# Mutating a Minibinder Against Major Cold Shock Protein

The target was major cold shock protein: MTQGTVKWFNAEKGYGFISQDNGPDVFAHFSAIQSDGFKSLNEGDKVMFNIEEGQRGLQAVNITTLA

The starting binder was: DRALRFLREQLEELSPDQLDRLLRYMARYPIAGREILEEQIERAEDLPEEVAREARELIERYFGDEGSAEERFRRYRQFMRYHLGLQ

Predicted structure:
Amino acid sequence: MTQGTVKWFNAEKGYGFISQDNGPDVFAHFSAIQSDGFKSLNEGDKVMFNIEEGQRGLQAVNITTLA
Amino acid sequence: DRALRFLREQLEELSPDQLDRLLRYMARYPIAGREILEEQIERAEDLPEEVAREARELIERYFGDEGSAEERFRRYRQFMRYHLGLQ
Repeated sequence: MTQGTVKWFNAEKGYGFISQDNGPDVFAHFSAIQSDGFKSLNEGDKVMFNIEEGQRGLQAVNITTLA
Repeated sequence: DRALRFLREQLEELSPDQLDRLLRYMARYPIAGREILEEQIERAEDLPEEVAREARELIERYFGDEGSAEERFRRYRQFMRYHLGLQ
């Protein structure tokens, strides 16, 4: 489980990037957001997530916003 | 060209730094790069089928996986500059 800050996220297009303190930016797709409602993030949001690395690159999964 | 305009509209809201970040990711992971763009076609409402087909052809033509990541980045950036008028 990793903490990061939403660098930017475009809700209309459904993707963005999360910055880490000690690592590369990680791609965030809207489908990885853990929310019962509208799946979006805001620039500057603090989030927890896991990182998956595969053929499609470093991607955030199980993204949750911190209060 | 309607297909070029469509692709520009998907990317024009990005700042130069945001576009640079995206293009570097796409160059490093070309499968993901093509999927990001192709999903925008699938998400589009009221996009004429002919325009969607042309946009997919542009993606296939200009966002291939040939070369090194550095060569792909240069090619993708040139497409953005010369065909979409971005950055």

Every structure described here, and every gain, loss or lack of change in binding, was estimated by computation rather than measured.

## Leu22 to Ala

The first variant changed Leu22 to Ala in the binder's second helix, where leucine rested against the target's Tyr15 and Phe17. Computed binding went down sharply, and no reliable bound arrangement emerged. Alanine was probably too short to cover these aromatic rings. The starting design remained the running best.

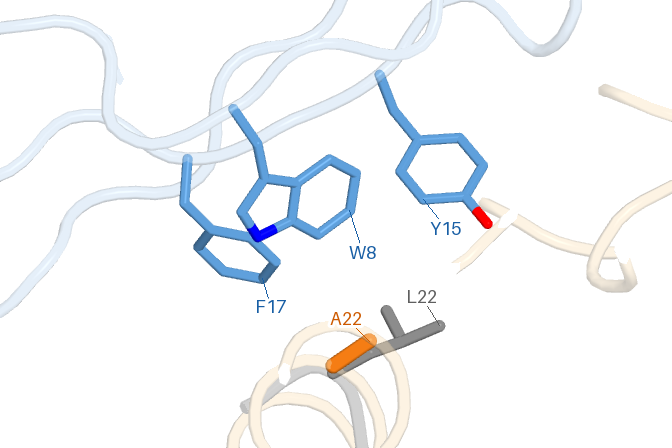
Leu22 to Ala near target Trp8, Tyr15 and Phe17, with the old side chain gray, the new one orange and target residues blue. Each close-up shows one of several predicted models, with close polar atoms joined by dashes; the text goes by what most predictions agree on, which may be fewer bonds.

## Ala32 to Leu

In the third helix, Ala32, which touched target Arg56, became Leu. The mutation was predicted to be harmless but no real help, and it was not kept. Leucine held on to target Arg56 and also reached Phe27, so there seemed to be room for a larger side chain but little reward for it.

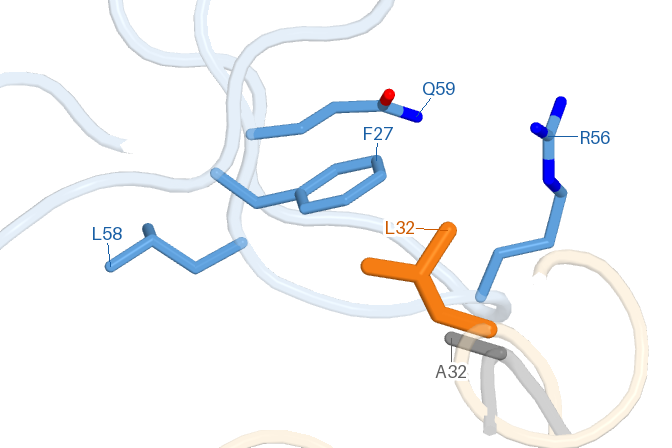
Ala32 to Leu beside target Phe27, Arg56, Leu58 and Gln59.

## Glu13 to His, Tyr25 to Leu and Glu35 to Leu

Of the binder residues replaced here, Glu13 hydrogen-bonded to target Asn10, and Glu35 formed a salt bridge with target Arg56. Tyr25 lay against the target's Phe17 and Phe27 while hydrogen-bonding to its Gln59 and Arg56 backbone.

By the model, this variant was far less likely to bind, and it was dropped. It had no dependable placement on the target. Lost aromatic packing and lost polar bonds could both have contributed.

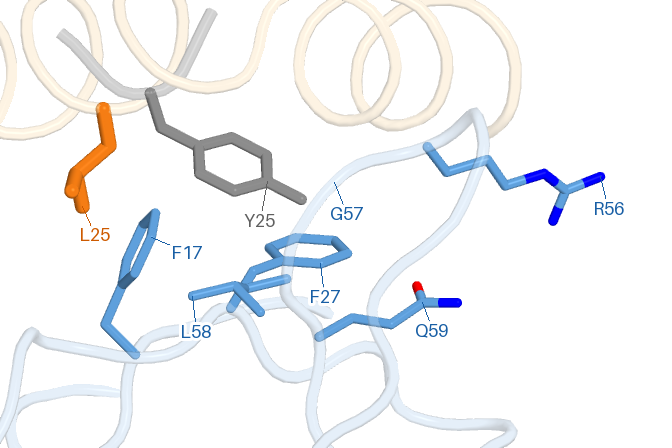
Tyr25 to Leu among target Phe17, Phe27, Arg56 and Gln59.

## Gln10 to Phe, Gln18 to Glu and Tyr25 to Ile

This variant again removed the Tyr25 ring from the target's phenylalanines, and also replaced Gln10, which touched target Lys13, and Gln18, which touched target Trp8. The predicted effect was strongly negative, so the running best stood. No trustworthy complex was available to inspect. Isoleucine lacks tyrosine's flat face and hydroxyl, but any of the three mutations might have been responsible.

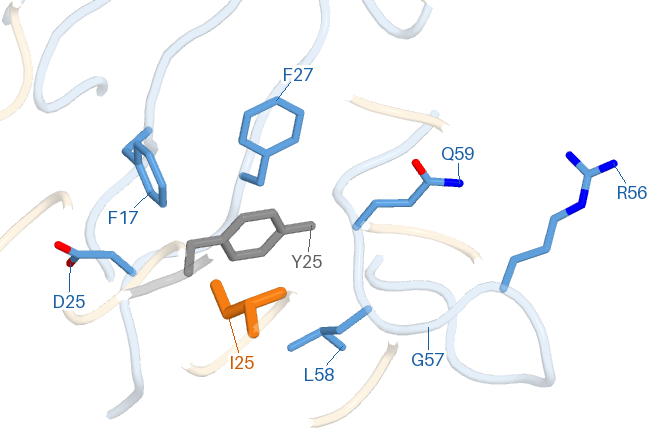
Tyr25 to Ile with target Phe17, Phe27, Arg56 and Gln59.

## Glu9 to Gln, Glu13 to Gln and Ile36 to Met

Binder Glu9 only grazed target Lys13, while Glu13 bonded to target Asn10 and sat near the like charge of target Glu12. Ile36 nestled against the target's Tyr15 and Phe27. Together, the mutations were expected to reduce affinity, and none was carried forward.

Gln13 lost the hydrogen bond, and Met36 kept Tyr15 but lost Phe27. These losses may have outweighed any relief of charge repulsion.

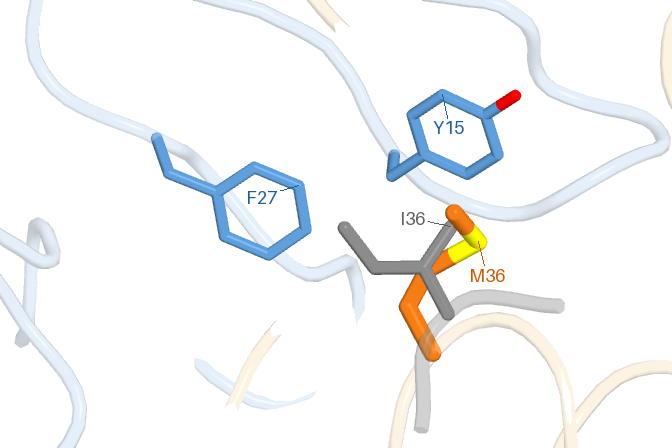
Ile36 to Met next to target Tyr15 and Phe27.

## Tyr25 to Val

Here Tyr25, with its ring against target Phe17 and Phe27 and its bonds to Arg56 and Gln59, was the only residue mutated. Valine was predicted to be very harmful and was rejected. The model could not place this binder with confidence. The result tied a large loss to position 25 itself, though it did not separate the value of the ring from that of the hydroxyl.

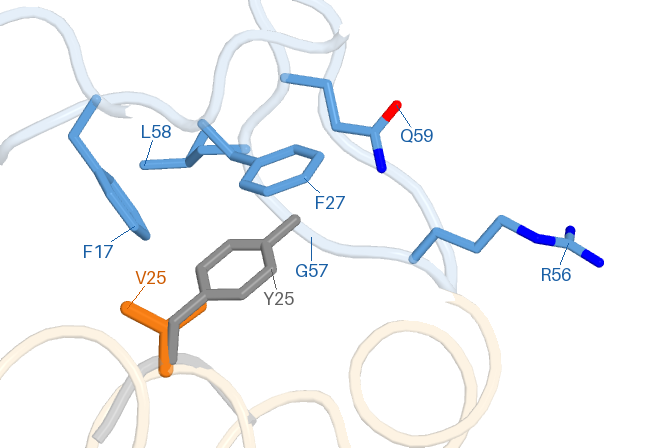
Tyr25 to Val, overlaid on the earlier design's pose, with target Phe17, Phe27, Arg56 and Gln59.

## Gln18 to Trp

Gln18, in the binder's second helix, leaned on target Trp8. With Trp in its place, computed binding fell steeply, leaving the starting design as the running best. No convincing bound structure was found. Two tryptophans can stack, but this site may have lacked the space for a second bulky ring system.

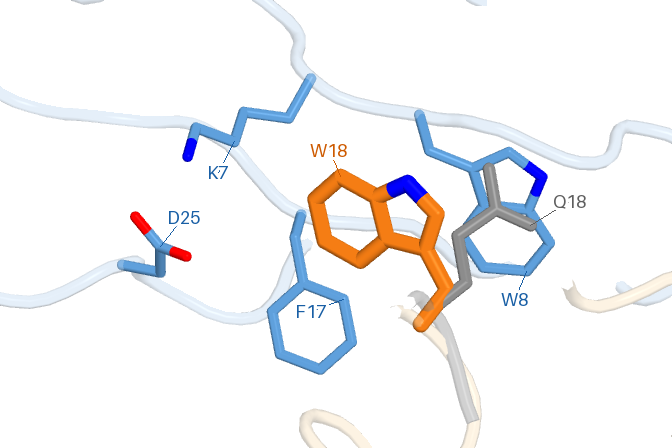
Gln18 to Trp near target Lys7, Trp8, Phe17 and Asp25.

## Leu11 to Phe

In the first helix, Leu11 made only glancing contact with target Tyr15 before it became Phe. The predicted effect was positive, and this variant became the running best.

Phe11 had no lasting contact with the target. Elsewhere, the backbone of binder Glu9 gained a hydrogen bond to target Lys13, and binder Ile31 met target Gln55. The benefit may therefore have been indirect, perhaps through a shift in how the binder's helices sat together.

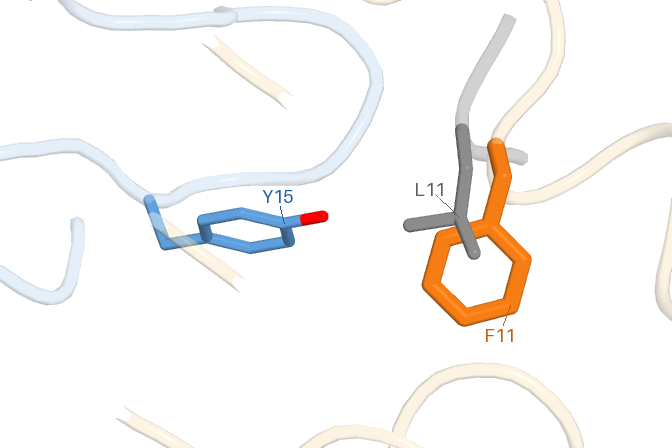
Leu11 to Phe shown with target Tyr15.

## Gln10 to Leu, Tyr29 to Glu and Ala32 to Glu

In the new running best, Gln10 brushed target Lys13 and Tyr15. The binder's loop residue Tyr29 lay over target Arg56 and Gly57, and Ala32 also touched that arginine. The variant was much less likely to bind, by the model, and was set aside.

Its bound geometry was uncertain. Glutamates near an arginine might form salt bridges, but they are costly to remove from water and may have been a poor substitute for the existing packing.

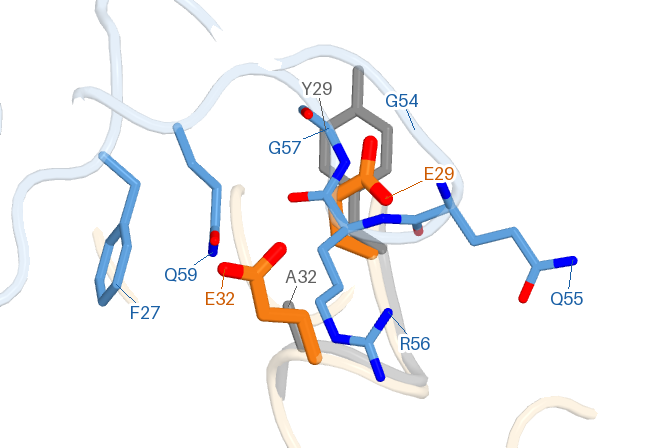
Tyr29 to Glu and Ala32 to Glu, overlaid on the earlier design's pose, with target Phe27, Gln55, Arg56 and Gly57.

## Glu39 to Ile

Glu39, in the third helix, both rested on target His29 and hydrogen-bonded to it. Its mutation to Ile was expected to reduce affinity greatly and was not retained. The model settled on no reliable complex. An isoleucine side chain cannot form hydrogen bonds, which suggested that this histidine favored a polar partner.

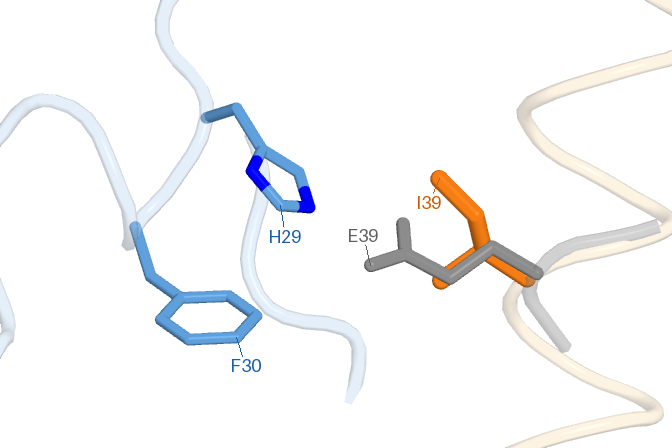
Glu39 to Ile beside target His29 and Phe30.

## Gln10 to Phe

This variant changed only Gln10, at the fringe of target Lys13 and Tyr15, to Phe. The predicted effect was severely negative, and the running best was unchanged. No credible pose resulted, and glutamine's light contacts did not explain so large a loss.

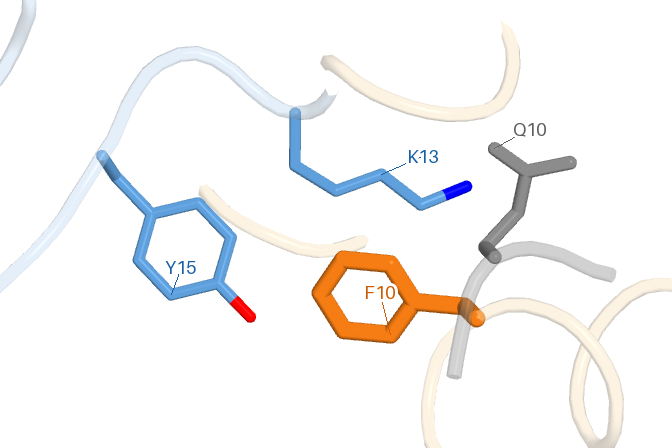
Gln10 to Phe near target Lys13 and Tyr15.

## Leu14 to Phe, Arg21 to Asn and Arg43 to Val

Leu14, in a binder loop, touched target Trp8. Arg21 contacted the target's Phe17 and formed a salt bridge with its Asp25, but sat close to its positively charged Lys7. Arg43 bonded to the backbone of target Glu12. With all three replaced, computed binding went up, giving a new running best.

Phe14 spread across target Trp8, Asn10 and Tyr15. Asn21 kept the Phe17 contact and hydrogen-bonded to target Trp8 and Asp25, while Val43 made no persistent contact. Broader packing or less repulsion from Lys7 could have helped, but no single mutation could be credited.

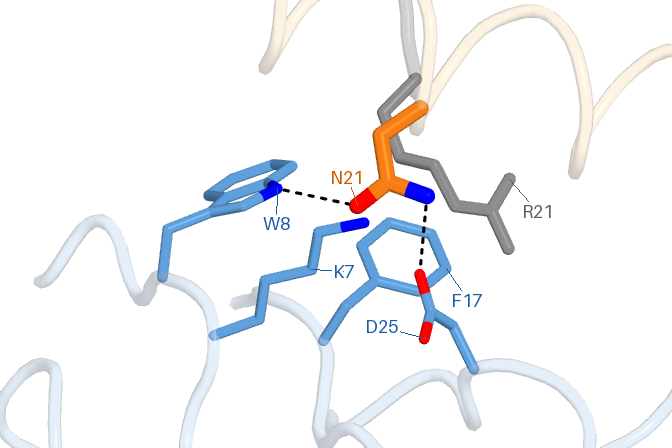
Arg21 to Asn among target Lys7, Trp8, Phe17 and Asp25.

## Glu13 to Lys, Leu22 to Ala and Glu39 to Thr

Before these mutations, Glu13 bonded to target Asn10 near target Glu12, Leu22 covered target Tyr15 and Phe17, and Glu39 bonded to target His29. The combination was predicted to be highly harmful and was discarded.

It yielded no well-defined complex. Lysine might have complemented Glu12, but Leu22 to Ala had already caused a large computed loss alone and could have masked any benefit.

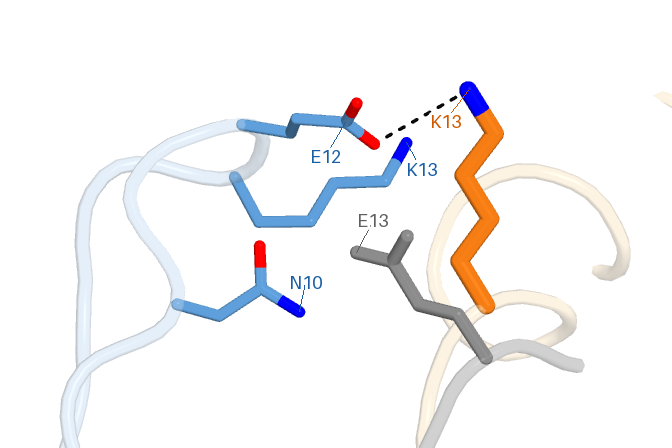
Glu13 to Lys with target Asn10, Glu12 and Lys13.

## Phe14 to Pro

Phe14, spanning target Trp8, Asn10 and Tyr15, became Pro. By the model, binding became far less likely, so phenylalanine stayed. Proline had no sustained contact with the target, and the bond from the binder's Glu9 backbone to target Lys13 disappeared. Besides offering less surface, proline's constrained backbone may have distorted the loop.

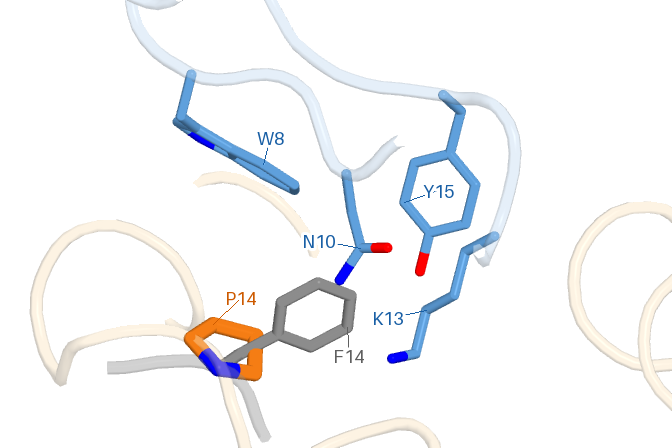
Phe14 to Pro near target Trp8, Asn10, Lys13 and Tyr15.

## Asn21 to Gln

Asn21 bonded to target Trp8 and Asp25 and touched Phe17. Lengthening it by one methylene group to Gln was expected to enhance affinity, and the variant took over as the running best.

Gln21 kept those partners and added packing and a hydrogen bond with target Lys7. Binder Tyr25 also recovered its bonds to target Arg56 and Gln59, which had lapsed in the previous running best, although binder Leu22 lost touch with Phe17. The longer neutral amide probably reached Lys7 without the repulsion that arginine brought.

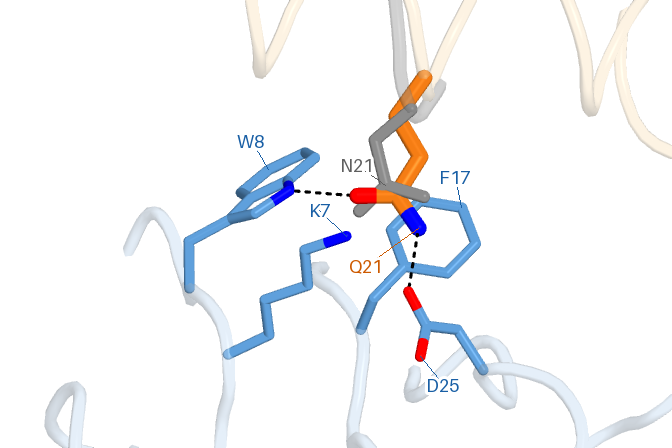
Asn21 to Gln beside target Lys7, Trp8, Phe17 and Asp25.

## Phe14 to Leu

This mutation returned Phe14, still against target Trp8, Asn10 and Tyr15, to the original Leu. The predicted effect was about neutral, and the running best kept Phe. Leucine retained Trp8 and Asn10 but not Tyr15, and the bond from binder Gln21 to target Lys7 was lost as well. Either hydrophobic residue apparently sufficed, and the Lys7 bond alone seemed unlikely to explain glutamine's advantage.

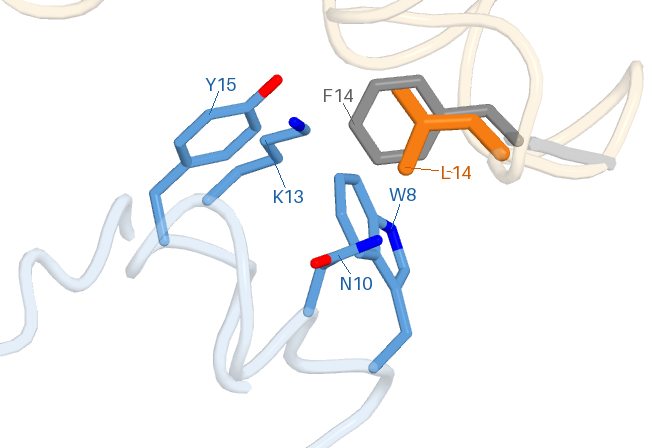
Phe14 to Leu with target Trp8, Asn10, Lys13 and Tyr15.

## Gln21 to Val, Ile31 to Thr and Glu39 to Gln

Gln21 bonded to target Lys7, Trp8 and Asp25, Ile31 lay against target Gln55 and Arg56, and Glu39 engaged target His29. Computed binding went down in this variant, which was not adopted.

Val21 still touched target Lys7 and Phe17 but made no hydrogen bonds to the target. Thr31 merely skimmed Gln55, and Gln39 kept the His29 bond without the packing. The decline plausibly reflected several of these losses together.

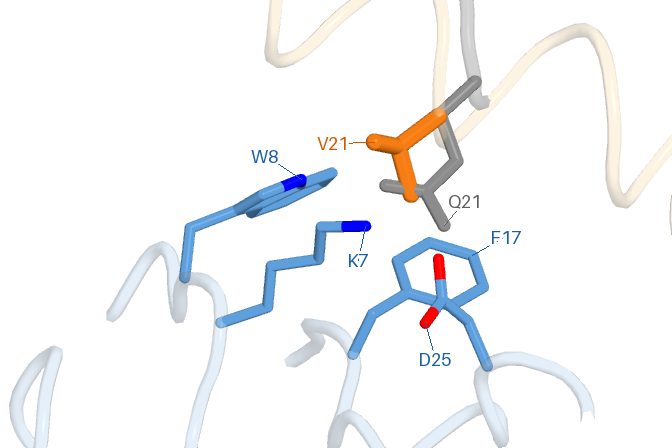
Gln21 to Val among target Lys7, Trp8, Phe17 and Asp25.

## Phe14 to Leu, Tyr25 to Ile and Tyr29 to Glu

This variant replaced three binder aromatics: Phe14 by target Trp8, Tyr25 on target Phe17 and Phe27, and Tyr29 over target Arg56 and Gly57. It was expected to reduce affinity drastically, and no secure binding mode emerged. Since Phe14 to Leu alone had been tolerated, one or both tyrosine mutations were the likelier cause. The running best stood.

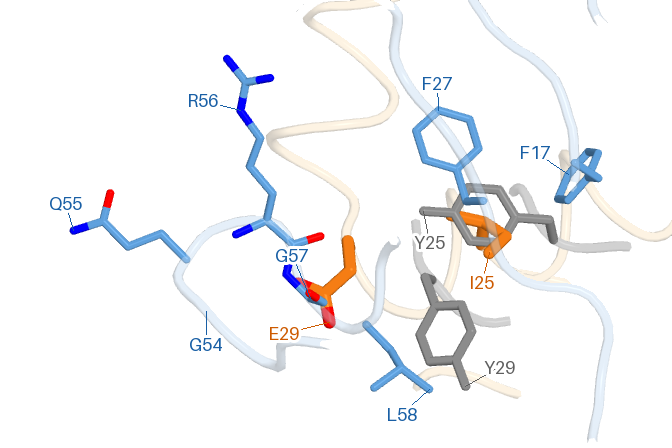
Tyr25 to Ile and Tyr29 to Glu near target Phe17, Phe27, Arg56 and Gly57.

## The final design

The best design overall carried Leu11 to Phe, Leu14 to Phe, Arg21 to Gln (by way of Asn) and Arg43 to Val. By the model, it was far more likely to bind than the start, and its interface was predicted with confidence.

Its sequence was: DRALRFLREQFEEFSPDQLDQLLRYMARYPIAGREILEEQIEVAEDLPEEVAREARELIERYFGDEGSAEERFRRYRQFMRYHLGLQ

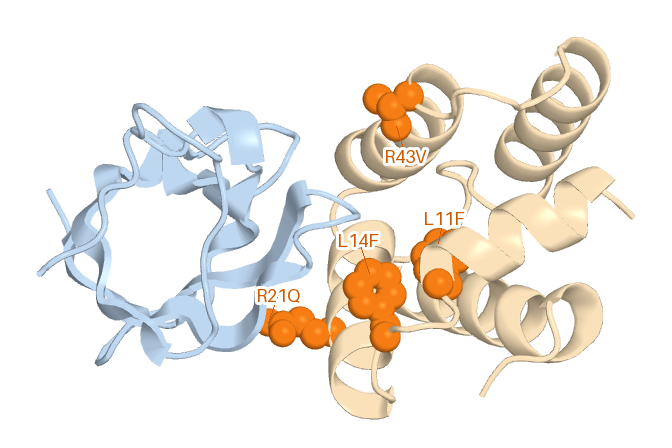
The whole final complex, with the target pale blue, the binder pale orange and side chains that differ from the start as orange spheres.

## What this target wants from a binder

The predictions favored hydrophobic cover for the aromatic residues on the target's strands. Binder Tyr25 lay on Phe17 and Phe27, Leu22 on Tyr15, and Ile36 on Tyr15 and Phe27, while either Phe or Leu at position 14 covered Trp8. Phe was also preferred at binder position 11, apparently for an indirect reason.

Around this core, the predictions favored polar side chains of suitable reach: a neutral Gln21 for target Lys7, Trp8 and Asp25, and Glu39 for target His29. Binder Tyr29, Ile31, Ala32 and Glu35 surrounded target Arg56, although only position 32 was tested alone, and it accepted Leu as well as Ala.

The clearest binder mutations to avoid, each predicted to be very harmful by itself, were Leu22 to Ala, Tyr25 to Val, Phe14 to Pro, Glu39 to Ile, Gln10 to Phe and Gln18 to Trp. Even against so aromatic a target, the predictions favored keeping the glutamines at positions 10 and 18 over adding those large rings.